Substitutions in a minibinder against ribosomal protein uL5

The target is large ribosomal subunit protein uL5 from Candidatus Berkelbacteria.

Target sequence: MISNFKKFIIEKINPLVKVEFNISNNFELPKIEKITINSGYGKFRQEKEMVRKLGQELATLTGQKPVQVKAKKSIAGFKLRQGEKVAYLVTLRGVKMYDFLSRLINVALPSIRDFRGLNSRFDRQGNFSLGIKDHAVFPEITFEDLSQSFNLGININIMAKNSNQAKFFLQKIGMPFQKNTTTKKQGTNII

Starting binder sequence: MTEEQIKILEEVVRIAKEIYEKRGDKEAYRRYKWAKKIAERFKKYNKKEEYQERFLNYMKDQQ

Co-folded model of the target and the binder:
């Protein structure tokens, strides 16, 4: 099964990328490998109901059960020890990945109050990341029923030749970048 | 907000309701509820027609 959003990319966006970067071989086209979503709960790890609710909301958001991950190192503080579970992680691929990306681009980001666009900061390999602090941004989530906000880190791993190619690819897909992103001294994408 | 923008958001909600009526499962109902909530957010924040069209196109793709 193939998502309608992936069909859109193949039929409408890939030809544009081919022309822009003089690509003749389809295997050289940029593609999205995976989207990784994480949410930390270390600060409230003792509140079992809230941790459980976060896991349920992430499963609803992604259509996939998240895994809990452990702290890699002890953090200075009496309440957090090395090896304690402190965050949820979901890795999306395939259809679920494209469905999530479509929701992010077309519904969640546009629905943000006073949304000004994303900083187009990519790593050297073309990967893109953003953080979301407003718990109400995703339409599938009942975050609005909670008085607490949950932070989400979203990492989009893109297989591209360079960051320019990755930027063009995401921009044409519909990622709402800021109009004048060449200034460089912009902060991280935290919404 | 223009009359045309309101019609776009009403169409979004209509499509979400139609999907729920056709499927009848918990997921479809939940998506119908959030579509209504998001449409109200778009009205409250007076979001541009461009963003409303993105929302509409997303909902059409879910059919």
């Amino acid at each position: 099964m193939i998502s309608n959003f992936k069909k859109f990319i193949i039929e409408k966006i890939n030809p544009l990328v081919k022309v822009e970067f003089n690509i003749s071989n389809n295997f050289e086209l940029p593609k999205i490998e995976k989207i990784t979503i994480n949410s930390g709960y270390g600060k409230f790890r003792q509140e079992k109901e809230m941790v459980r609710k976060l896991g349920q909301e992430l499963a609803t958001l992604t259509g996939q059960k998240p895994v809990q991950v452990k702290a890699k190192k002890s953090i200075a503080g009496f309440k957090l020890r090395q090896g304690e579970k402190v965050a949820y992680l979901v890795t999306l691929r395939g259809v679920k990945m494209y469905d999530f990306l479509s929701r992010l681009i077309n519904v969640a980001l546009p629905s943000i109050r006073d949304f000004r666009g994303l900083n187009s900061r990519f790593d050297r390999q073309g990967n893109f990341s953003l953080g979301i602090k407003d718990h109400a941004v995703f339409p599938e989530i009942t975050f609005e029923d909670l008085s607490q906000s949950f932070n989400l880190g979203i990492n989009i791993n893109i297989m591209a030749k360079n960051s320019n190619q990755a930027k063009f690819f995401l921009q044409k897909i519909g990622m709402p970048f800021q109009k004048n992103t060449t200034t460089k001294k912009q902060g991280t994408n935290i919404i | 907000m223009t009359e045309e923008q309101i019609k776009i958001l009403e169409e979004v909600v209509r499509i979400a309701k139609e999907i729920y009526e056709k499927r009848g499962d918990k997921e479809a109902y939940r998506r119908y509820k959030w579509a209504k909530k998001i449409a109200e957010r778009f009205k409250k924040y007076n979001k541009k027609e461009e963003y409303q069209e993105r929302f509409l196109n997303y909902m059409k793709d879910q059919q």

All structures and binding effects here are computed, and only experiments could confirm them.

1. Would replacing the starting binder, the first parent, with K47S+F55L improve predicted binding? Result: No, it is a setback, and the parent stays. From a binder loop, K47 hydrogen-bonds to the backbone of target P110 and I112, while the shorter serine makes no lasting contact. On binder helix 3, F55 rests against target V107, but leucine only grazes V107 and N106. Both side chains lose reach, so either could be responsible.

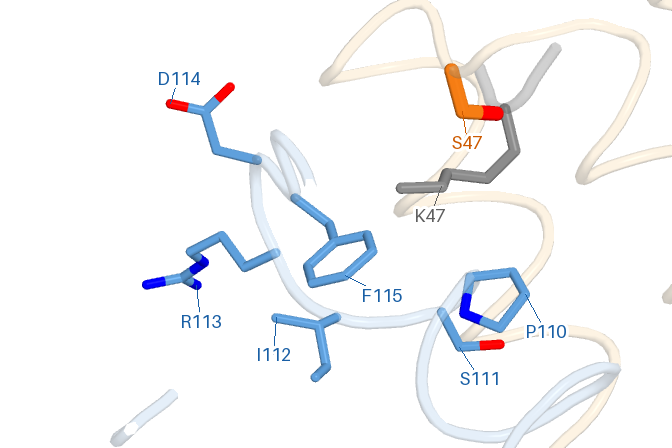
K47S beside target P110, I112 and R113, with the old side chain gray, the new one orange and target residues blue. Only one of the repeated predictions is pictured each time, with dashes for its possible hydrogen bonds; a bond that most other predictions lack is treated as absent in the text.

2. What is the predicted call on Y45F+Q52I: keep, cut or indifferent? Result: Keep; binding improves, and this design becomes the parent. Position 45, on helix 2, lies against target R113 with or without the hydroxyl, and position 52, on helix 3, has no stable target contact as either residue. Elsewhere, binder I38 gains contact with target V107, and binder R31 moves its salt bridge from target E140 to D99. The helices may sit a little differently, but the contacts do not show which substitution helps.

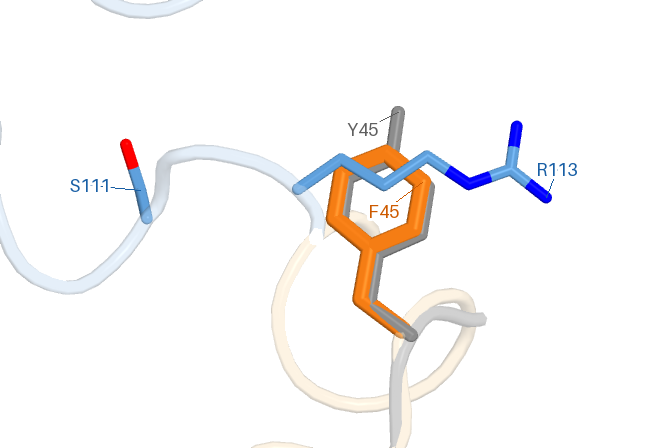
Y45F with target S111 and R113.

3. Is R54Q+Y58L estimated to strengthen, weaken or preserve binding? Result: It weakens it greatly, by this estimate, and is dropped. In the parent, R54 hydrogen-bonds to the backbone of target I105 and G174 and leans on N106, while Y58 covers target S102, R103 and V107. The variant has no reliable placement on the target. Shortening both helix 3 residues probably removes much of that helix's grip.

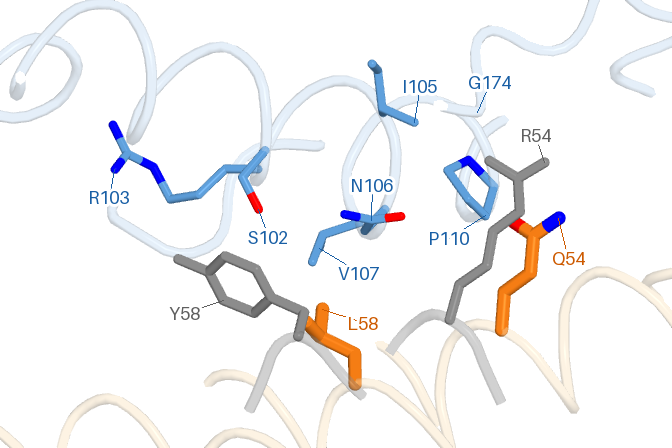
R54Q+Y58L near target S102, R103, I105, N106, V107 and G174.

4. Is I38F+F42H a predicted gain, loss or neutral change? Result: A large loss, so the parent stands. On helix 2, I38 fits against target V107, S111 and P139, and F42 against P110 and S111. The variant cannot be placed with confidence. Phenylalanine may crowd this largely nonpolar patch, or histidine may be too polar for it.

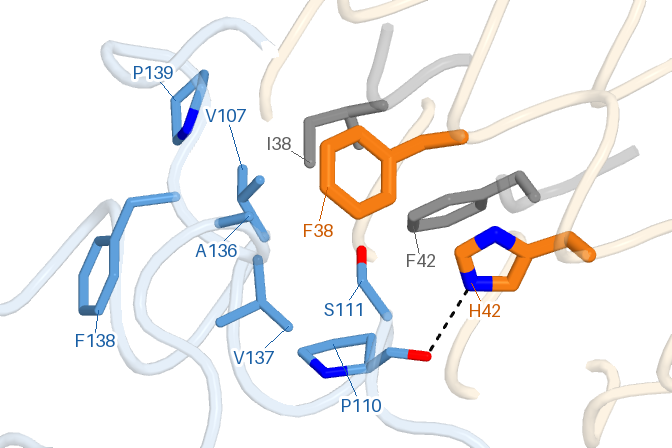
I38F+F42H among target V107, P110, S111 and P139.

5. Does R31M+F45K improve predicted binding? Result: No, it makes binding much worse and is discarded. The parent's R31, on helix 2, pairs with target D99, though it also lies near the positive R103, and F45 rests on target R113. No dependable bound arrangement emerges for the variant. Methionine cannot form the salt bridge, and lysine would put a positive charge beside R113, so either might contribute.

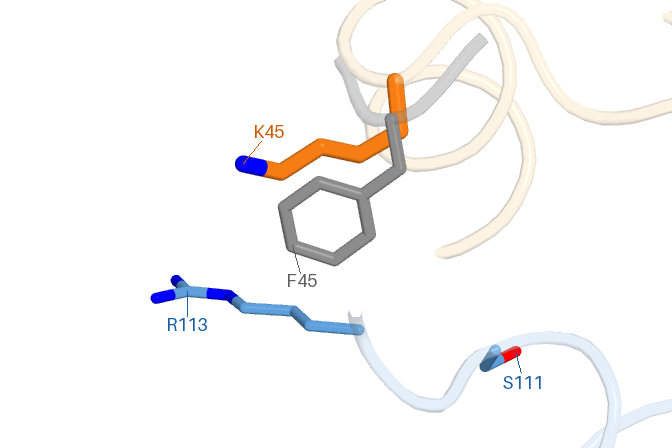
F45K beside target S111 and R113.

6. Would exchanging the parent for R31W+R54N+Y58D improve modelled binding? Result: No, it is a severe setback, and the parent remains. The variant's position on the target is uncertain. It gives up the side chains that pair with target D99, bond to the I105 and G174 backbone, and cover V107. As in design 3, shrinking both 54 and 58 is a plausible cause, though the bulky tryptophan may add to it.

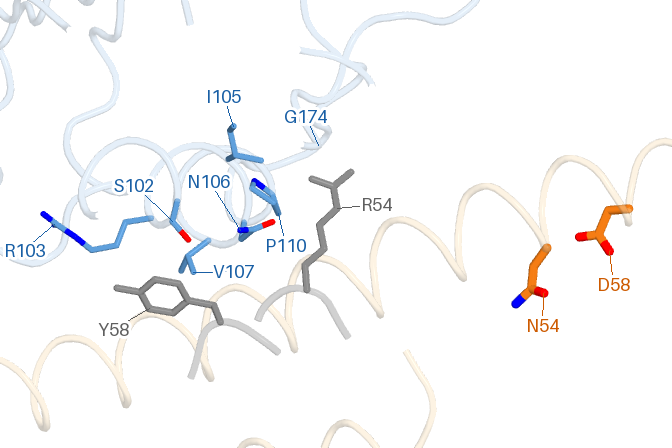
R54N and Y58D laid onto the earlier design's pose, near target S102, R103, I105, V107 and G174.

7. Keep, cut or indifferent: what do the predictions say of R41Y+Y58L? Result: Cut; binding worsens sharply. R41, on helix 2, hydrogen-bonds to the backbone of target S111 and touches A136, and Y58 lies over target S102, R103 and V107. The variant finds no convincing binding position. A rigid tyrosine may be unable to imitate arginine's flexible reach, but Y58L also appears in design 3 and could account for much of the loss.

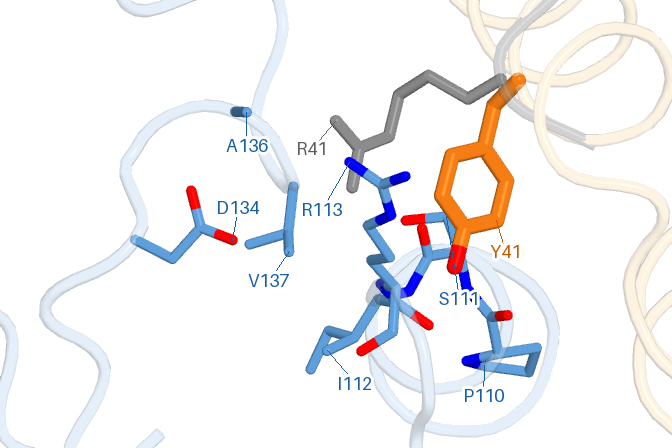
R41Y laid onto the earlier design's pose, near target S111, D134 and A136.

8. By the best estimate, does R30N+R41H+Y51L strengthen, weaken or preserve binding? Result: It weakens it heavily and is not carried forward. In the parent, R30 on helix 2 touches target T60, R41 bonds to the S111 backbone, and Y51 on helix 3 sits against target P110 and F115. All the replacements are smaller and may fall short of those partners. With no trustworthy model of the complex, their effects cannot be separated.

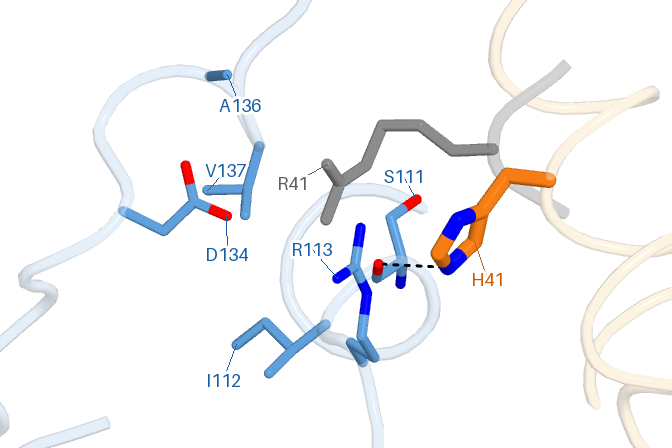
R41H near target S111, D134 and A136.

9. Which label fits the predicted binding of K37V+Y58Q: gain, loss or neutral? Result: Loss, a large one, and the parent is kept. Valine at 37, on helix 2, still touches target P139. Q58 retains contact with target S102 and V107 and adds hydrogen bonds to S102 and N106, but no longer lies against R103. Binder R30 leaves target T60 and takes over the D99 salt bridge from R31. The new hydrogen bonds may be poor compensation for a broad aromatic ring, although K37V could share the blame.

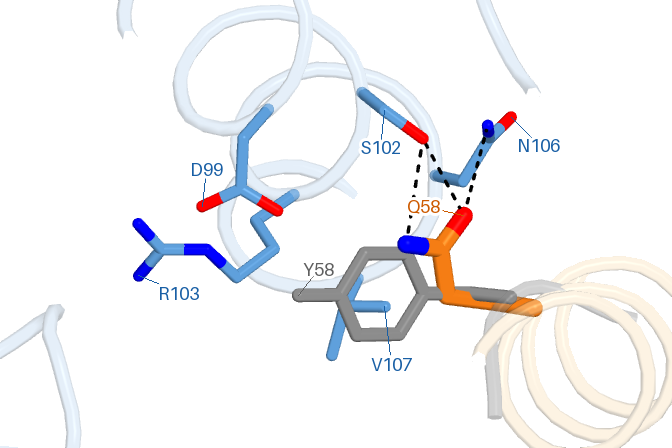
Y58Q with target S102, R103, N106 and V107.

10. Is R41D+R54S+F55K expected to improve binding? Result: No, binding is far worse, and the design is set aside. It has no well-defined position on the target. The parent's arginines donate hydrogen bonds to the target backbone at S111, I105 and G174, which aspartate and serine are probably too short to reach. Lysine also brings a charge to where F55 meets the nonpolar target V107.

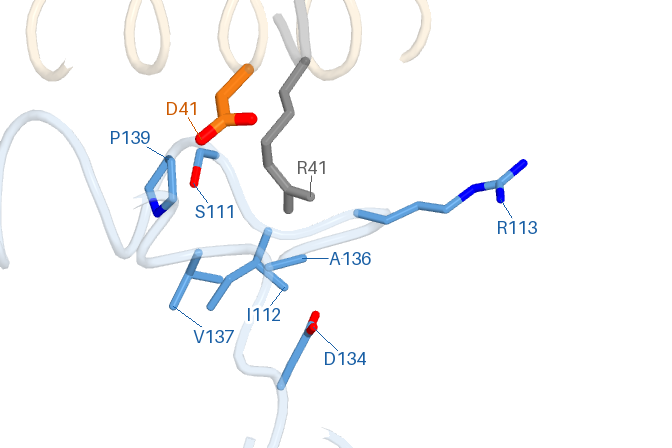
R41D laid onto the earlier design's pose, near target S111, D134 and A136.

11. Would moving from the parent to Q5K+F42M improve predicted binding? Result: Yes, it is an improvement and becomes the new parent. Position 5, on helix 1, stays clear of the target before and after. M42 meets target P110 and S111 just as phenylalanine does, so a ring is not required here. A flexible nonpolar chain may fit more comfortably, but the contacts leave the gain unexplained, and Q5K could contribute indirectly.

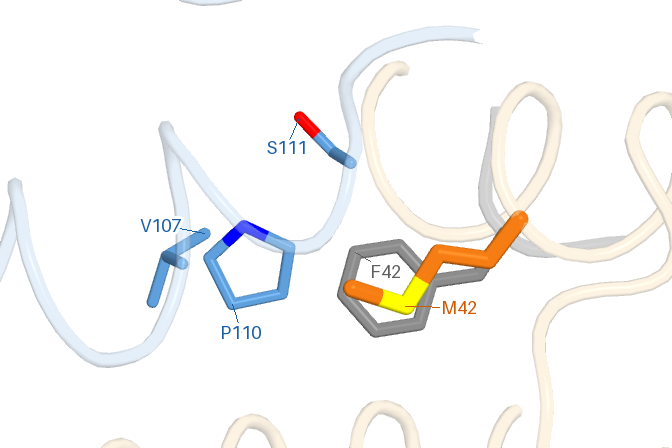
F42M against target V107, P110 and S111.

12. What is the computed verdict on R41Q+F45Y+K47R: keep, cut or indifferent? Result: Cut; binding worsens greatly. Y45 still lies on target R113, and R47 keeps the hydrogen bonds to the target's P110 and I112 backbone. Q41 bonds to the S111 backbone too, but lacks the salt bridge to target D134 and the A136 contact that R41 makes in this parent. Binder I38 also loses target V107. Arginine's length or charge may matter at 41, though F45Y also undoes part of design 2.

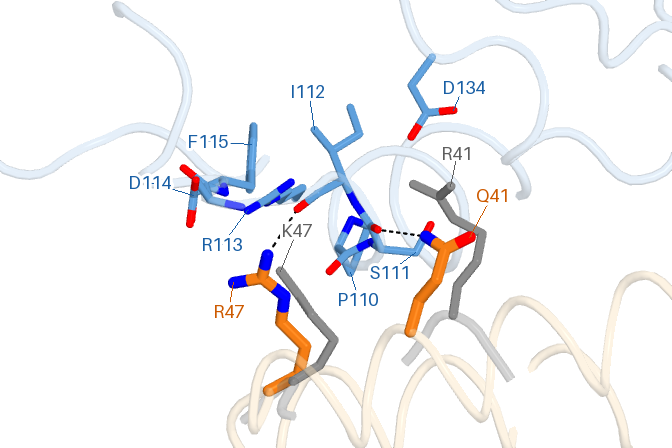
R41Q and K47R near target P110, S111, I112 and D134.

13. Should K47I+F55N be expected to strengthen, weaken or preserve binding? Result: It weakens it substantially, by this estimate, and the parent holds. The variant cannot be reliably positioned. Isoleucine has no side-chain donor for the backbone of target P110 and I112, and asparagine is a small, polar substitute for the ring against V107. The same positions change in design 1, which suggests that at least one of them matters.

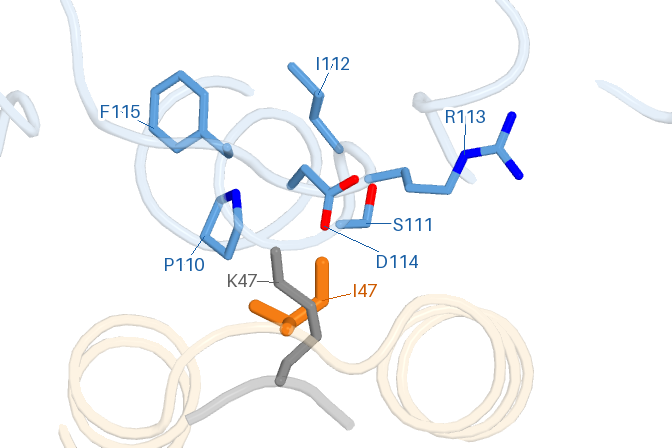
K47I near target P110, I112 and R113.

14. Does F45E+Y51L count as a gain, a loss or neutral for modelled binding? Result: A heavy loss, so it is dropped. Despite its opposite charge, E45 makes no steady contact with target R113, where phenylalanine rests. L51 keeps target P110 but loses F115. Binder M42 also slips from target S111, and R54 loses its bond to the I105 backbone. Ring surface seems more useful here than a possible charge pair, though neither substitution is tested alone.

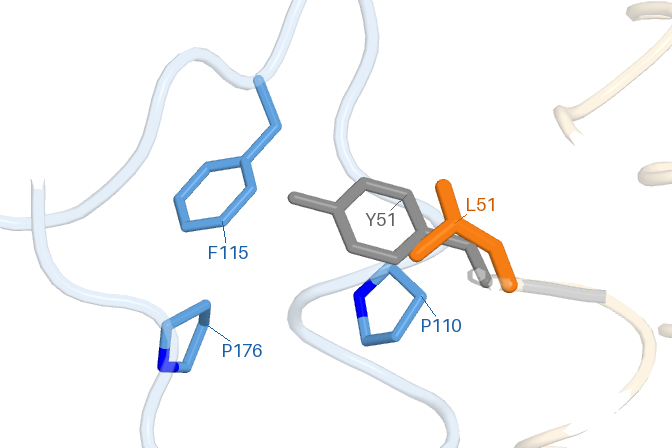
Y51L with target P110, F115 and P176.

15. Does R31N+W34M+E50S improve computed binding? Result: Yes, and it becomes the parent. N31 makes no lasting target contact, giving up both the D99 salt bridge and the unfavorable closeness to R103. M34, on helix 2, keeps target P139 but drops tryptophan's contacts with R103 and V107. Position 50, on helix 3, stays off the target. Binder R41 trades its D134 salt bridge and S111 backbone bond for hydrogen bonds to the S111 side chain and V137 backbone, and Y58 gains target N106. Less bulk and repulsion near R103 may let the binder settle better. The lost salt bridges appear dispensable, so the losses in designs 5, 6 and 12 probably have other causes.

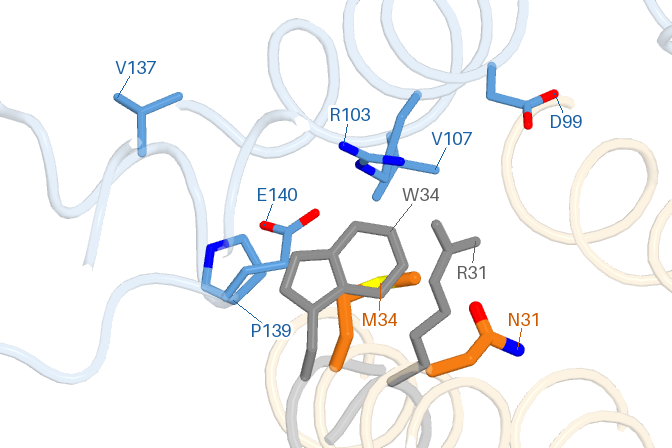
R31N+W34M near target D99, R103, V107 and P139.

16. Would A28S+K37G be an advance on the parent in predicted binding? Result: No, it is a setback and is not kept. Position 28, on helix 2, has no steady target contact either way. K37 lies against target P139, which glycine hardly reaches. Binder M42 also loses target P110, and Y58 loses N106. Glycine removes packing surface and may loosen the helix, though serine also favors helices less than alanine does.

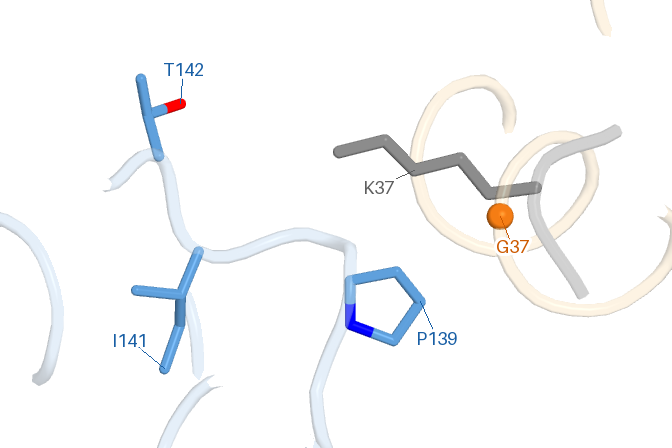
K37G near target P139, I141 and T142.

17. On predicted binding, is R30E+R41G+D61T a keep, a cut or a matter of indifference? Result: Cut; binding worsens drastically. In the parent, R30 touches target T60, R41 bonds to target S111 and the backbone of A136 and V137, and the backbone of D61, on helix 3, bonds to target N4. The variant yields no credible placement. Threonine could in principle keep a backbone bond, whereas glycine removes the whole R41 side chain, making that the likeliest, though unproven, cause.

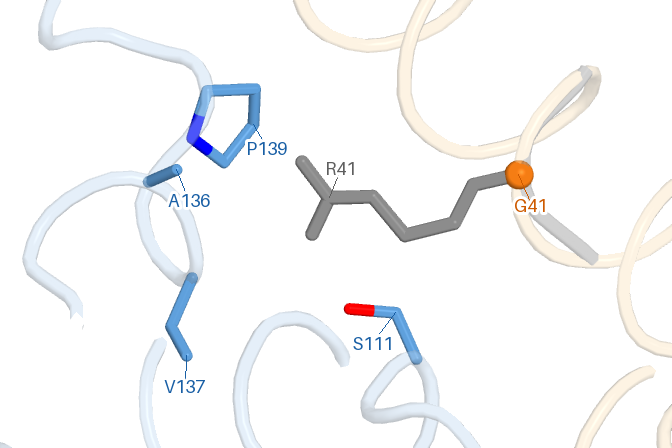
R41G laid onto the earlier design's pose, near target S111, A136 and V137.

The best overall is design 15, which carries Q5K+R31N+W34M+F42M+Y45F+E50S+Q52I. It is predicted to bind far better than the starting binder, and its interface is modelled with confidence.

Final binder sequence: MTEEKIKILEEVVRIAKEIYEKRGDKEAYRNYKMAKKIAERMKKFNKKESYIERFLNYMKDQQ

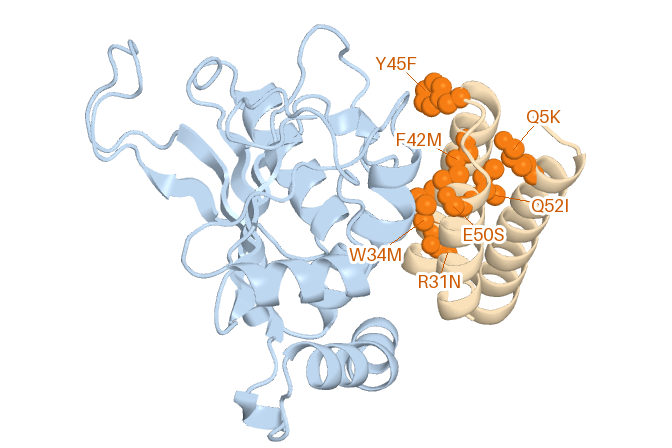
The whole final complex, with the target pale blue, the binder pale orange and side chains that differ from the start as orange spheres.

What does this target want from a binder? The predictions favor nonpolar cover from helices 2 and 3 over target V107, P110 and P139. Binder I38 and M42 sit at the center, with M34 and the long chain of K37 against P139. Aromatic rings are favored around them: F45 on target R113, Y51 on P110 and F115, F55 on V107, and Y58 across S102, R103, N106 and V107.

They also favor long hydrogen-bond donors that reach the target's backbone: R41 to A136 and V137, K47 to P110 and I112, and R54 to I105 and G174. Every design that replaces one of these fares worse, although always with other substitutions alongside.

The modelled results argue against shortening those donors, putting either charge at 45, using glycine at 37 or 41, or trading the rings at 51, 55 and 58 for smaller residues. Extra contacts are not always an advantage: on the side facing target R103, the preferred design has the smaller N31 and M34 and does without the salt bridge to D99.